Fitting an antibody to a pyridoxamine 5'-phosphate oxidase

How does an antibody hold a surface where charged groups, histidines and backbone amides lie among small patches of hydrocarbon? Covering the hydrocarbon tends to pay, but each polar group covered along with it loses water and needs a new partner. That was the problem posed by a site spanning helix, strands and loops on pyridoxamine 5'-phosphate oxidase from Ferrimicrobium.

The target sequence was: MLDQTLEALVHGQNFATLTTLTPQGVPQSSVMWIDCDHEHLLINTEVARAKFRNISHNPVVTVLVWDRDNPYRYVEVRGIVHDTITGDLANEHLEQLARKYTGGAFAGTIESSRVILKIKPTRTRAVD

The starting binder was an antibody Fv, numbered here sequentially along each chain: VH: QVQLQESGPGLVKPSETLSLTCTVSGFSVKDHDLHWVRQAPGKGLEWLGVIYPDGETYYNTPFTSRLTISVDTSKNQFSLKLSSVTAADTAVYYCARAVVSAFDHWGQGTLVTVSS VL: EIVLTQSPDFQSVTPKEKVTITCRASQSINENLHWYQQKPDQSPKLLIKHISKLESGIPSRFSGSGSGTDFTLTINSLEAEDAATYYCQQLNDDTWTFGQGTKLEIK

Predicted starting complex, target first:
């Protein structure tokens, strides 16, 4: 079960940071759309992105989700990428996220295959 | 169904280049981490190297001067070239796919013998 | 380089027994510790990923645990088909390494 504050923030139109480690151990961060199921955070990205190579090398990640209307309200999640989902399911998920955040179909450029990262939280710290 | 299959010569002469191809089905070589692993007769597993979807390669330290891993997306294949082989390179060679650093699918393996 | 040392190298076992195989890392590692089974003349097969997550299709008698430098593969109620060599595997910055293997044979 995910933390209650975390689920509430993820359910909204709030952005997340995803922090991954390069093979050399250097942290890299990017802003991502965020989703969840009952047990995992879900992040959609592309297989040819550095963040995908990073989690393939070291699956430990940090995700920070903040309230876009009150940036002092946030949740930091330390987690492990336990699995990935590819193919049609990943493409469908991208369209679901696009509707959630923009109200319409995904309008960006896709340069490599989409992938869903399934992130199991190991520690959660909510700041309310 | 995910499958990987190694192919190439089973016998290679010393000082020559060992060249193997892994043919893949059930997924695209451009979408996954692709590895070569070998096992000398009666010995354990030894990782050789990886190519990632972004094109970056990483090789195990003893092989950095001799090993090349490359991808042919049009044929859905990836390959290994190991130059200047000796008898110590005699092994079963496996291609493998990784998902989040774990090797979830392996080829059958192909024995390559280095002998005059 | 991180060295993985497995114990025991070899064990003769009886069906229905609980079997424990250990893997010790030369320095602390994160969750990038995986277990494989290799039967004679076959390729390795992933059993457990990220210390304790059972791979799809693997019987529930297999389990993994551990942290830091000490990791364990457990087979509860051994079956005859479990006779094989077992390897732990880890990843550090840019190198995958395997333990030396533990061979299980049926008495």
């Amino acid at each position: 079960m995910l933390d209650q504050t975390l689920e509430a923030l993820v359910h909204g139109q709030n952005f997340a940071t995803l922090t991954t480690l390069t093979p050399q151990g250097v942290p890299q961060s990017s802003v991502m759309w965020i989703d969840c199921d009952h047990e995992h955070l879900l992040i959609n990205t592309e297989v040819a992105r550095a963040k995908f190579r990073n989690i393939s090398h070291n699956p430990v990640v940090t995700v920070l989700v903040w309230d876009r209307d009150n940036p002092y309200r946030y949740v930091e999640v330390r987690g492990i990428v336990h699995d990935t989902i590819t193919g049609d399911l990943a493409n469908e998920h991208l369209e679901q996220l696009a509707r959630k955040y923009t109200g319409g179909a995904f309008a960006g450029t896709i340069e490599s295959s989409r992938v869903i990262l399934k992130i199991k939280p190991t520690r959660t710290r909510a700041v309310d | 169904q995910v499958q990987l299959q190694e192919s190439g010569p089973g016998l290679v002469k010393p000082s020559e280049t060992l060249s193997l191809t892994c043919t893949v089905s059930g997924f695209s070589v451009k979408d996954h981490d692709l590895h070569w692993v070998r096992q000398a007769p009666g010995k354990g597993l030894e990782w050789l190297g990886v190519i990632y979807p972004d094109g970056e390669t990483y090789y195990n330290t003893p092989f950095t001067s001799r090993l090349t891993i490359s991808v042919d997306t049009s044929k859905n294949q990836f390959s290994l070239k190991l130059s200047s082989v000796t008898a110590a390179d005699t092994a079963v060679y496996y291609c493998a796919r990784a998902v989040v650093s774990a090797f979830d699918h392996w080829g059958q393996g192909t024995l390559v013998t280095v002998s005059s | 380089e991180i060295v993985l040392t497995q114990s025991p190298d070899f064990q003769s076992v009886t069906p229905k027994e609980k079997v424990t195989i250990t893997c010790r890392a030369s320095q602390s590692i994160n969750e990038n510790l995986h277990w494989y089974q290799q039967k004679p003349d076959q390729s390795p097969k992933l059993l457990i990923k990220h210390i304790s997550k059972l791979e799809s299709g693997i019987p529930s008698r297999f389990s993994g645990s551990g942290s830091g430098t000490d990791f364990t593969l457990t087979i509860n109620s051994l079956e005859a088909e479990d006779a094989a060599t077992y390897y732990c595997q880890q990843l550090n910055d840019d190198t995958w390494t395997f333990g030396q293997g533990t061979k299980l044979e049926i008495k």

Every structure, and every gain, loss or lack of change, was computed rather than measured. A script made each design from the running best, initially the starting antibody.

The first design, heavy-chain P53M/D54L/V100W, was strongly disfavored by the calculation. In CDR-H2, Pro53 had rested against the target's Val47 and Phe52, while Asp54 touched Ala48 and formed a salt bridge with Arg53. In CDR-H3, Val100 had covered target Pro59 and Val81. The variant could not be placed reliably, and no single substitution could be blamed.

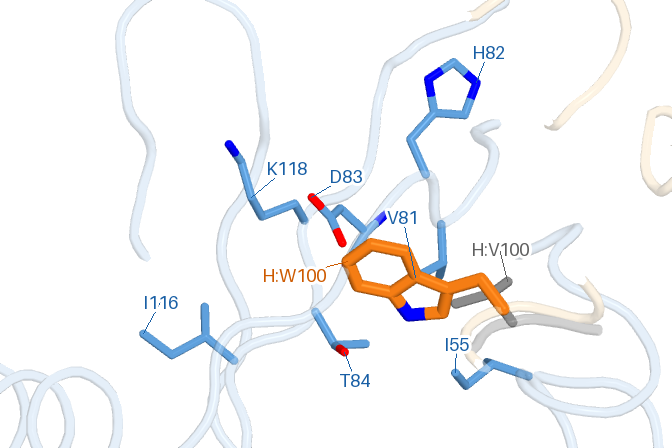
Heavy-chain V100W is overlaid on the starting pose near target Ile55, Val81 and Asp83, with the old side chain gray, the new one orange and target residues blue. These views use one predicted model apiece and draw its polar contacts as dashes; the text goes by what most predictions agree on, which may be fewer bonds.

Light-chain L91G, in CDR-L3, was predicted to be neutral and was not kept. Leucine had leaned on target His57, which glycine only grazed. Hydrogen bonds formed elsewhere, including one from light-chain Trp96 to His57, while others broke, so the changes may have offset one another.

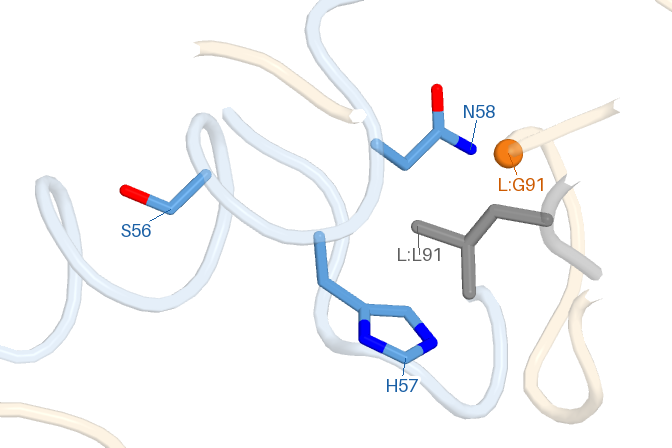
Light-chain L91G is shown with target Ser56, His57 and Asn58.

Heavy-chain Y52N/V100W with light-chain K53F gave a far poorer predicted binder. These substitutions replaced the tyrosine lying against target Arg53 and Ser56, the valine against Pro59 and Val81, and the CDR-L2 lysine against His82. No trustworthy arrangement emerged. Tryptophan at heavy-chain position 100 was again a suspect, though again it had company.

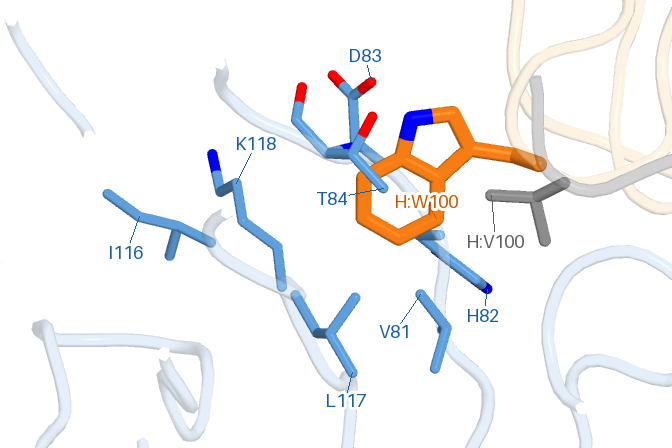
Heavy-chain V100W is overlaid on the starting pose beside target Val81, His82, Asp83 and Thr84.

Heavy-chain S101D with light-chain N32F/L91D was far inferior by the score. Ser101 had shared a backbone hydrogen bond with target Ser56. Asn32, in CDR-L1, had bonded to the backbone of target His57 and touched Pro59, and Leu91 had also met His57. Two carboxylates and a ring may have been too much for this short stretch, but the new pose was too uncertain to tell.

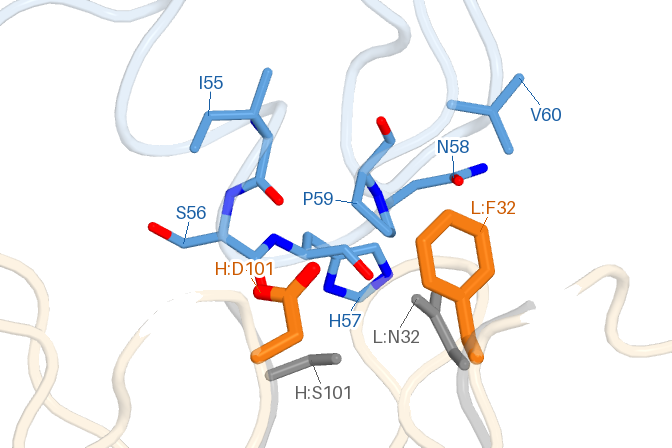
Light-chain N32F and heavy-chain S101D are overlaid on the starting pose along target Ile55 through Val60.

Heavy-chain S101Q with light-chain T95H made no appreciable difference to the score and was set aside. Glutamine traded serine's bond to target Ser56 for one to the His57 backbone and reached Pro59, while light-chain Asn30 lost its bond to target Asn58. Neither residue at light-chain position 95 engaged the target steadily.

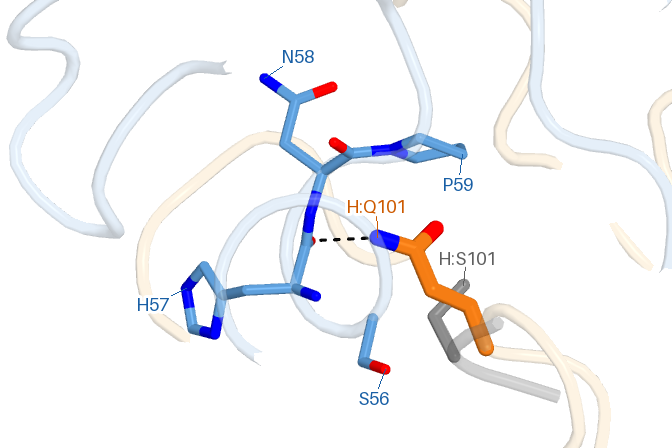
Heavy-chain S101Q appears with target Ser56, His57, Asn58 and Pro59.

Heavy-chain V100A was predicted to be strongly deleterious. Removing just two methyl groups from the side chain that covered target Pro59 and Val81 left the calculation without a dependable complex. Because this substitution stood alone, it suggested that valine's branched hydrocarbon filled an important space.

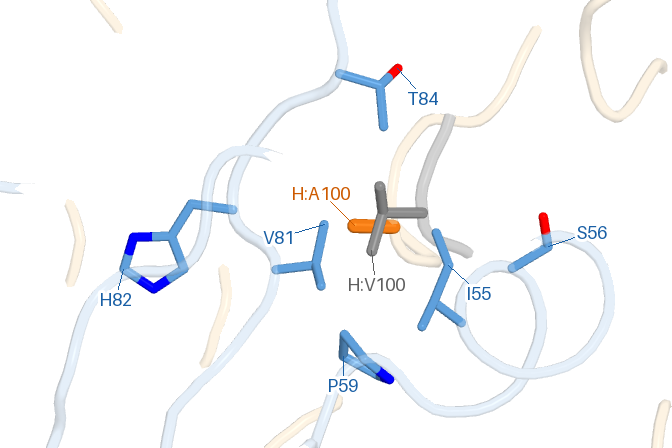
Heavy-chain V100A is shown among target Ile55, Pro59, Val81 and Thr84.

The calculation disfavored light-chain L91Q. Glutamine exchanged leucine's packing against target His57 for a hydrogen bond to its backbone, and light-chain Asn30 lost its bond to target Asn58. An amide must shed water to make such a bond, and here it perhaps recovered less than it paid.

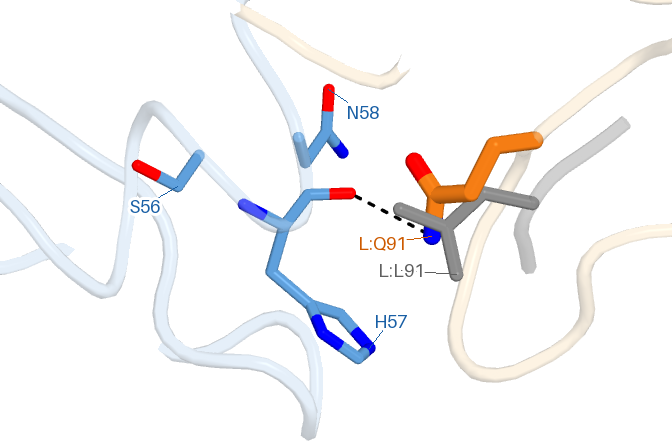
Light-chain L91Q sits beside target Ser56, His57 and Asn58.

Light-chain K53F, now on its own, was superior by the score and became the running best. Lysine had touched target His82, whereas phenylalanine lay against both His82 and Lys120. A flat, neutral ring plausibly suited an imidazole and a lysine's methylene chain better than another positive charge did. Elsewhere, light-chain Lys49 gained a bond to the His82 backbone, and heavy-chain Glu56 formed a salt bridge with target Arg53.

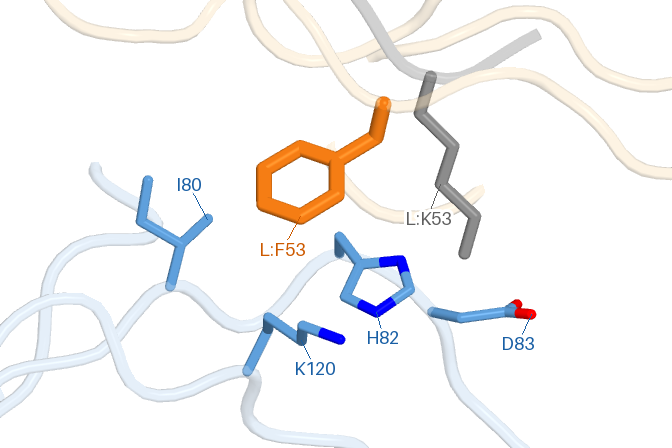
Light-chain K53F is shown with target Ile80, His82, Asp83 and Lys120.

Light-chain I29V/F53I/N92S was predicted to be beneficial, and all three substitutions were carried forward. Ile53 kept the contacts with target His82 and Lys120, and light-chain Lys49 engaged His82 more fully. Positions 29 and 92 had no lasting contact with the target before or after, so the contacts did not reveal which substitution helped.

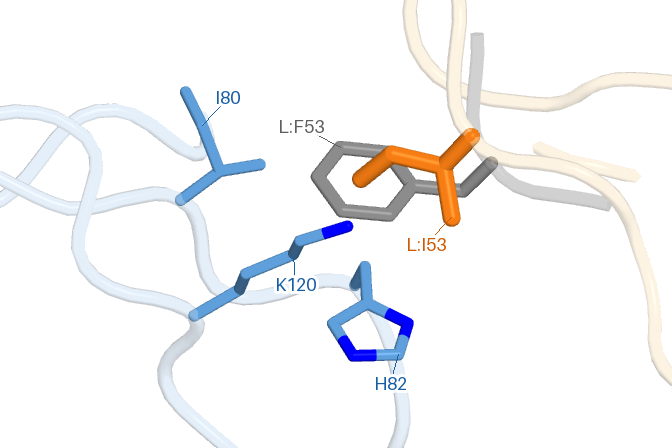
Light-chain F53I appears beside target Ile80, His82 and Lys120.

Heavy-chain E56Q with light-chain H50V produced a better predicted binder, which took over as the running best. Gln56 gave up the salt bridge and scarcely reached target Arg53, so that charge pair seemed dispensable. Val50, in CDR-L2, met the same target residues as histidine had: Pro59, Ile80 and His82. A compact hydrocarbon may have matched this largely nonpolar patch better, although the paired substitutions left the credit uncertain. Heavy-chain Ser101 also gained packing and a hydrogen bond at target Ser56.

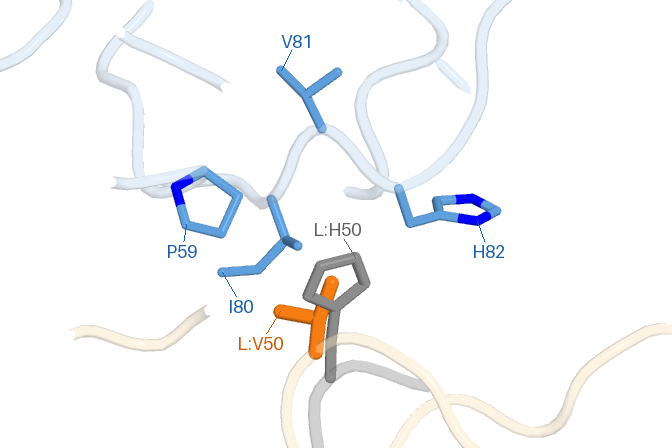
Light-chain H50V is shown with target Pro59, Ile80, Val81 and His82.

Combining heavy-chain Y58E with light-chain N32T/L91A was predicted to be deleterious. Where tyrosine had only brushed target Arg53, glutamate made a salt bridge to it and a hydrogen bond to His57. However, Thr32 touched target Pro59 in place of asparagine's bonds to the Ser56 and His57 backbone, and Ala91 lost most of leucine's packing. Heavy-chain Ser101 also let go of Ser56. The new polar contacts apparently did not cover these losses.

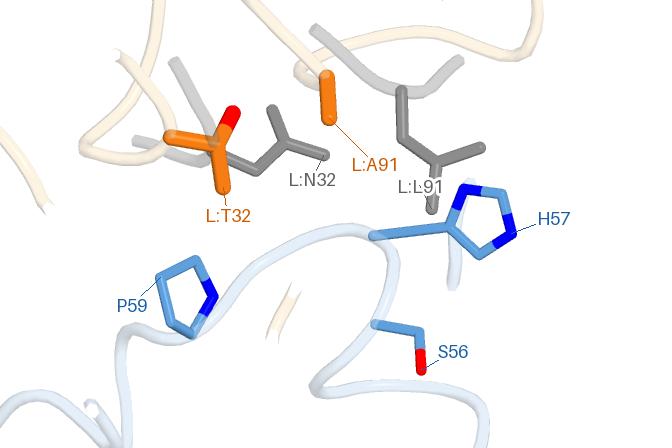
Light-chain N32T/L91A is drawn with target Ser56, His57 and Pro59.

Light-chain N32G/K49N was inferior to the running best by the score. Glycine had no side chain to bond with the backbone of target Ser56 and His57. At framework position 49, asparagine kept the bond to the target's His82 backbone but lost lysine's other contacts with that residue. Heavy-chain Ser101 again released Ser56, and either substitution could have been responsible for the decline.

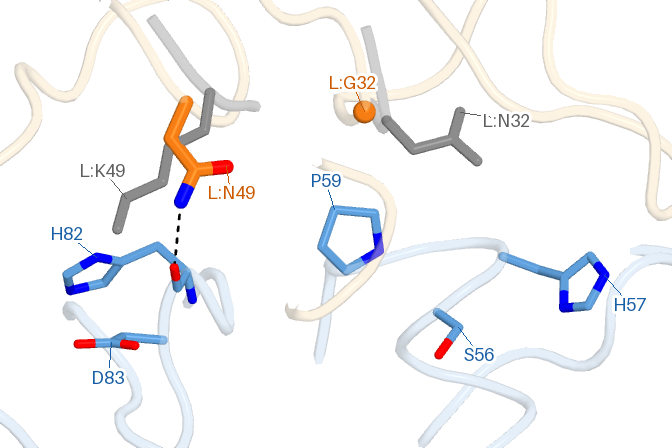
Light-chain N32G/K49N appears with target Ser56, His57, Pro59 and His82.

Light-chain V50H/L91G yielded a poorer predicted binder. Histidine reached the same target patch as valine, while glycine surrendered the packing against target Ser56 and His57, and heavy-chain Ser101 lost its hold on Ser56. Since L91G had been neutral earlier, this pointed toward valine being preferable at position 50, though that earlier test had a different background.

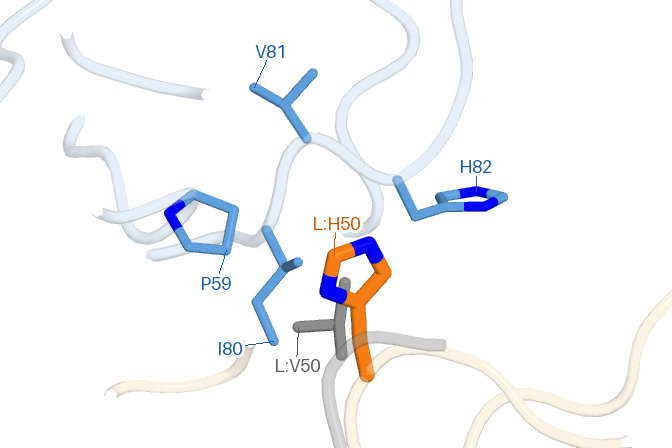
Light-chain V50H sits among target Pro59, Ile80, Val81 and His82.

Light-chain I53F was favored by the calculation and entered the running best. Isoleucine had by then been touching target Ile80 and His82, and the restored ring extended that coverage to Lys120. This direct comparison suggested that the earlier gain with F53I had come from I29V, N92S or both, despite the isoleucine.

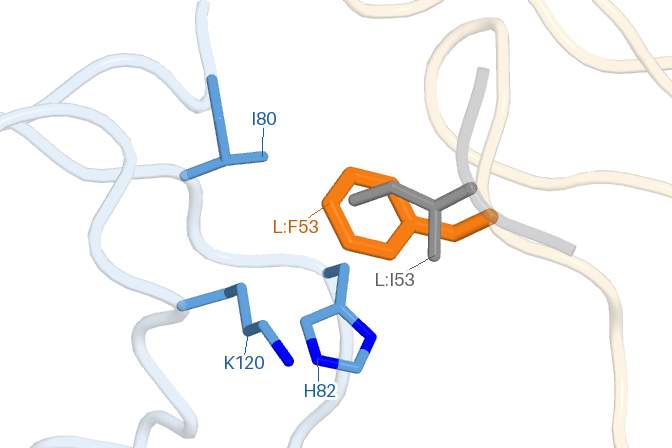
Light-chain I53F is shown beside target Ile80, His82 and Lys120.

Heavy-chain D33S/Y58F was about level by the score, so the running best stood. Neither aspartate nor serine at CDR-H1 position 33 held a steady target contact, and both rings at position 58 merely skimmed target Arg53. There was evidently little to gain or lose through these changes.

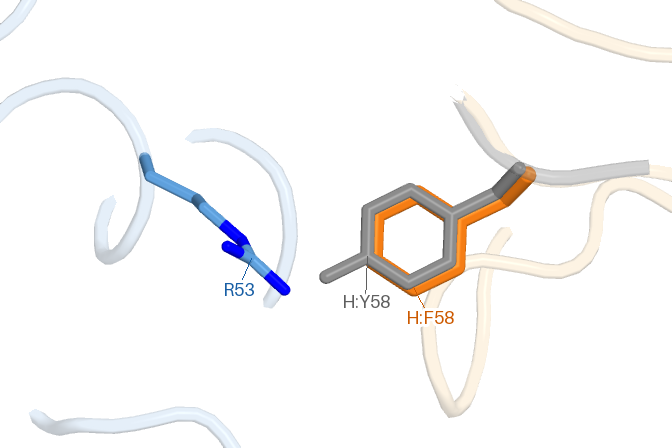
Heavy-chain Y58F is drawn with target Arg53.

The calculation strongly disfavored light-chain N32H. Asparagine had bonded to the backbone of target Ser56 and His57. Histidine bonded to that of His57 and Asn58 instead, pressing against both residues and Pro59. Although new contacts appeared elsewhere, heavy-chain Ser101 lost Ser56 and light-chain Asn30 lost its bond to His57. The larger ring probably disturbed a network that asparagine fitted closely.

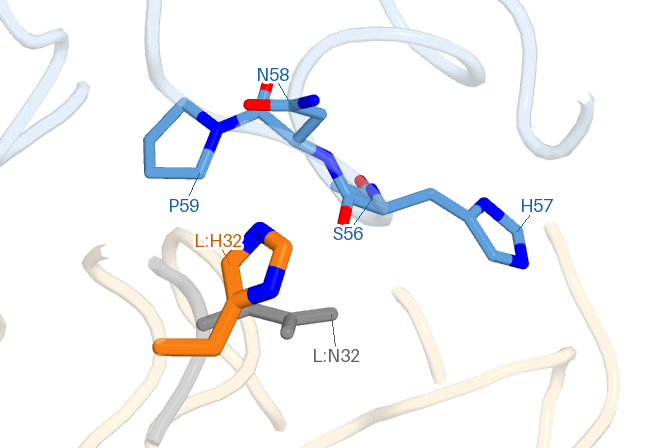
Light-chain N32H appears with target Ser56, His57, Asn58 and Pro59.

Heavy-chain P53M/V100H was a much poorer predicted binder. Methionine retained proline's contact with target Val47, while histidine kept Val81 but exchanged Asp83 for Ile55. Heavy-chain His32 lost its bond to target Thr86, and heavy-chain Val99 also left Asp83. A poor fit at position 100 would agree with the earlier designs, but methionine could have contributed too.

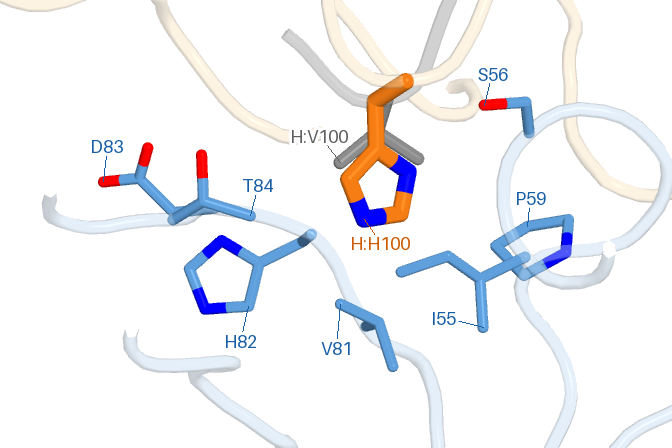
Heavy-chain V100H is shown among target Ile55, Pro59, Val81 and Asp83.

The best design overall was the one produced by light-chain I53F. It carried heavy-chain E56Q and light-chain I29V/H50V/K53F/N92S relative to the start, was far superior to it by the score, and had a confidently predicted interface.

Its sequence was: VH: QVQLQESGPGLVKPSETLSLTCTVSGFSVKDHDLHWVRQAPGKGLEWLGVIYPDGQTYYNTPFTSRLTISVDTSKNQFSLKLSSVTAADTAVYYCARAVVSAFDHWGQGTLVTVSS VL: EIVLTQSPDFQSVTPKEKVTITCRASQSVNENLHWYQQKPDQSPKLLIKVISFLESGIPSRFSGSGSGTDFTLTINSLEAEDAATYYCQQLSDDTWTFGQGTKLEIK

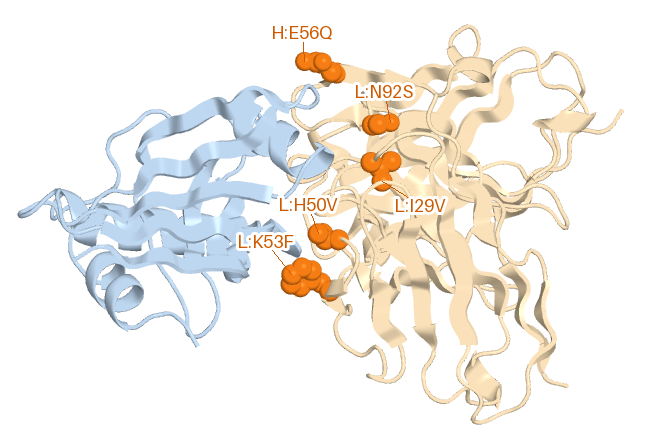
The whole final complex is shown with the target pale blue, the binder pale orange and the side chains that differ from the start as orange spheres.

What, then, did this target want? Along its strands, the predictions favored nonpolar side chains of the appropriate size: valine at heavy-chain 100 against target Val81 and Asp83, and phenylalanine at light-chain 53 across Ile80, His82 and Lys120. Less directly, they supported valine at light-chain 50 against target Pro59, Ile80 and His82.

Around target Ser56, His57 and Asn58, they favored small hydrogen-bonding residues, above all light-chain Asn32, accompanied by light-chain Asn30 and heavy-chain Ser101. Light-chain Leu91 lay alongside, where glycine was tolerated on its own but glutamine was not. Heavy-chain Asp54 and light-chain Asp94 paired with target Arg53 in the final model, although neither was tested alone.

The predictions argued against shrinking heavy-chain Val100 and, from combined substitutions only, against giving it a ring. They also disfavored every design that replaced light-chain Asn32, even when new contacts formed elsewhere. The favored course was to preserve the hydrogen bonds to the target's backbone and improve the nonpolar fit beside them.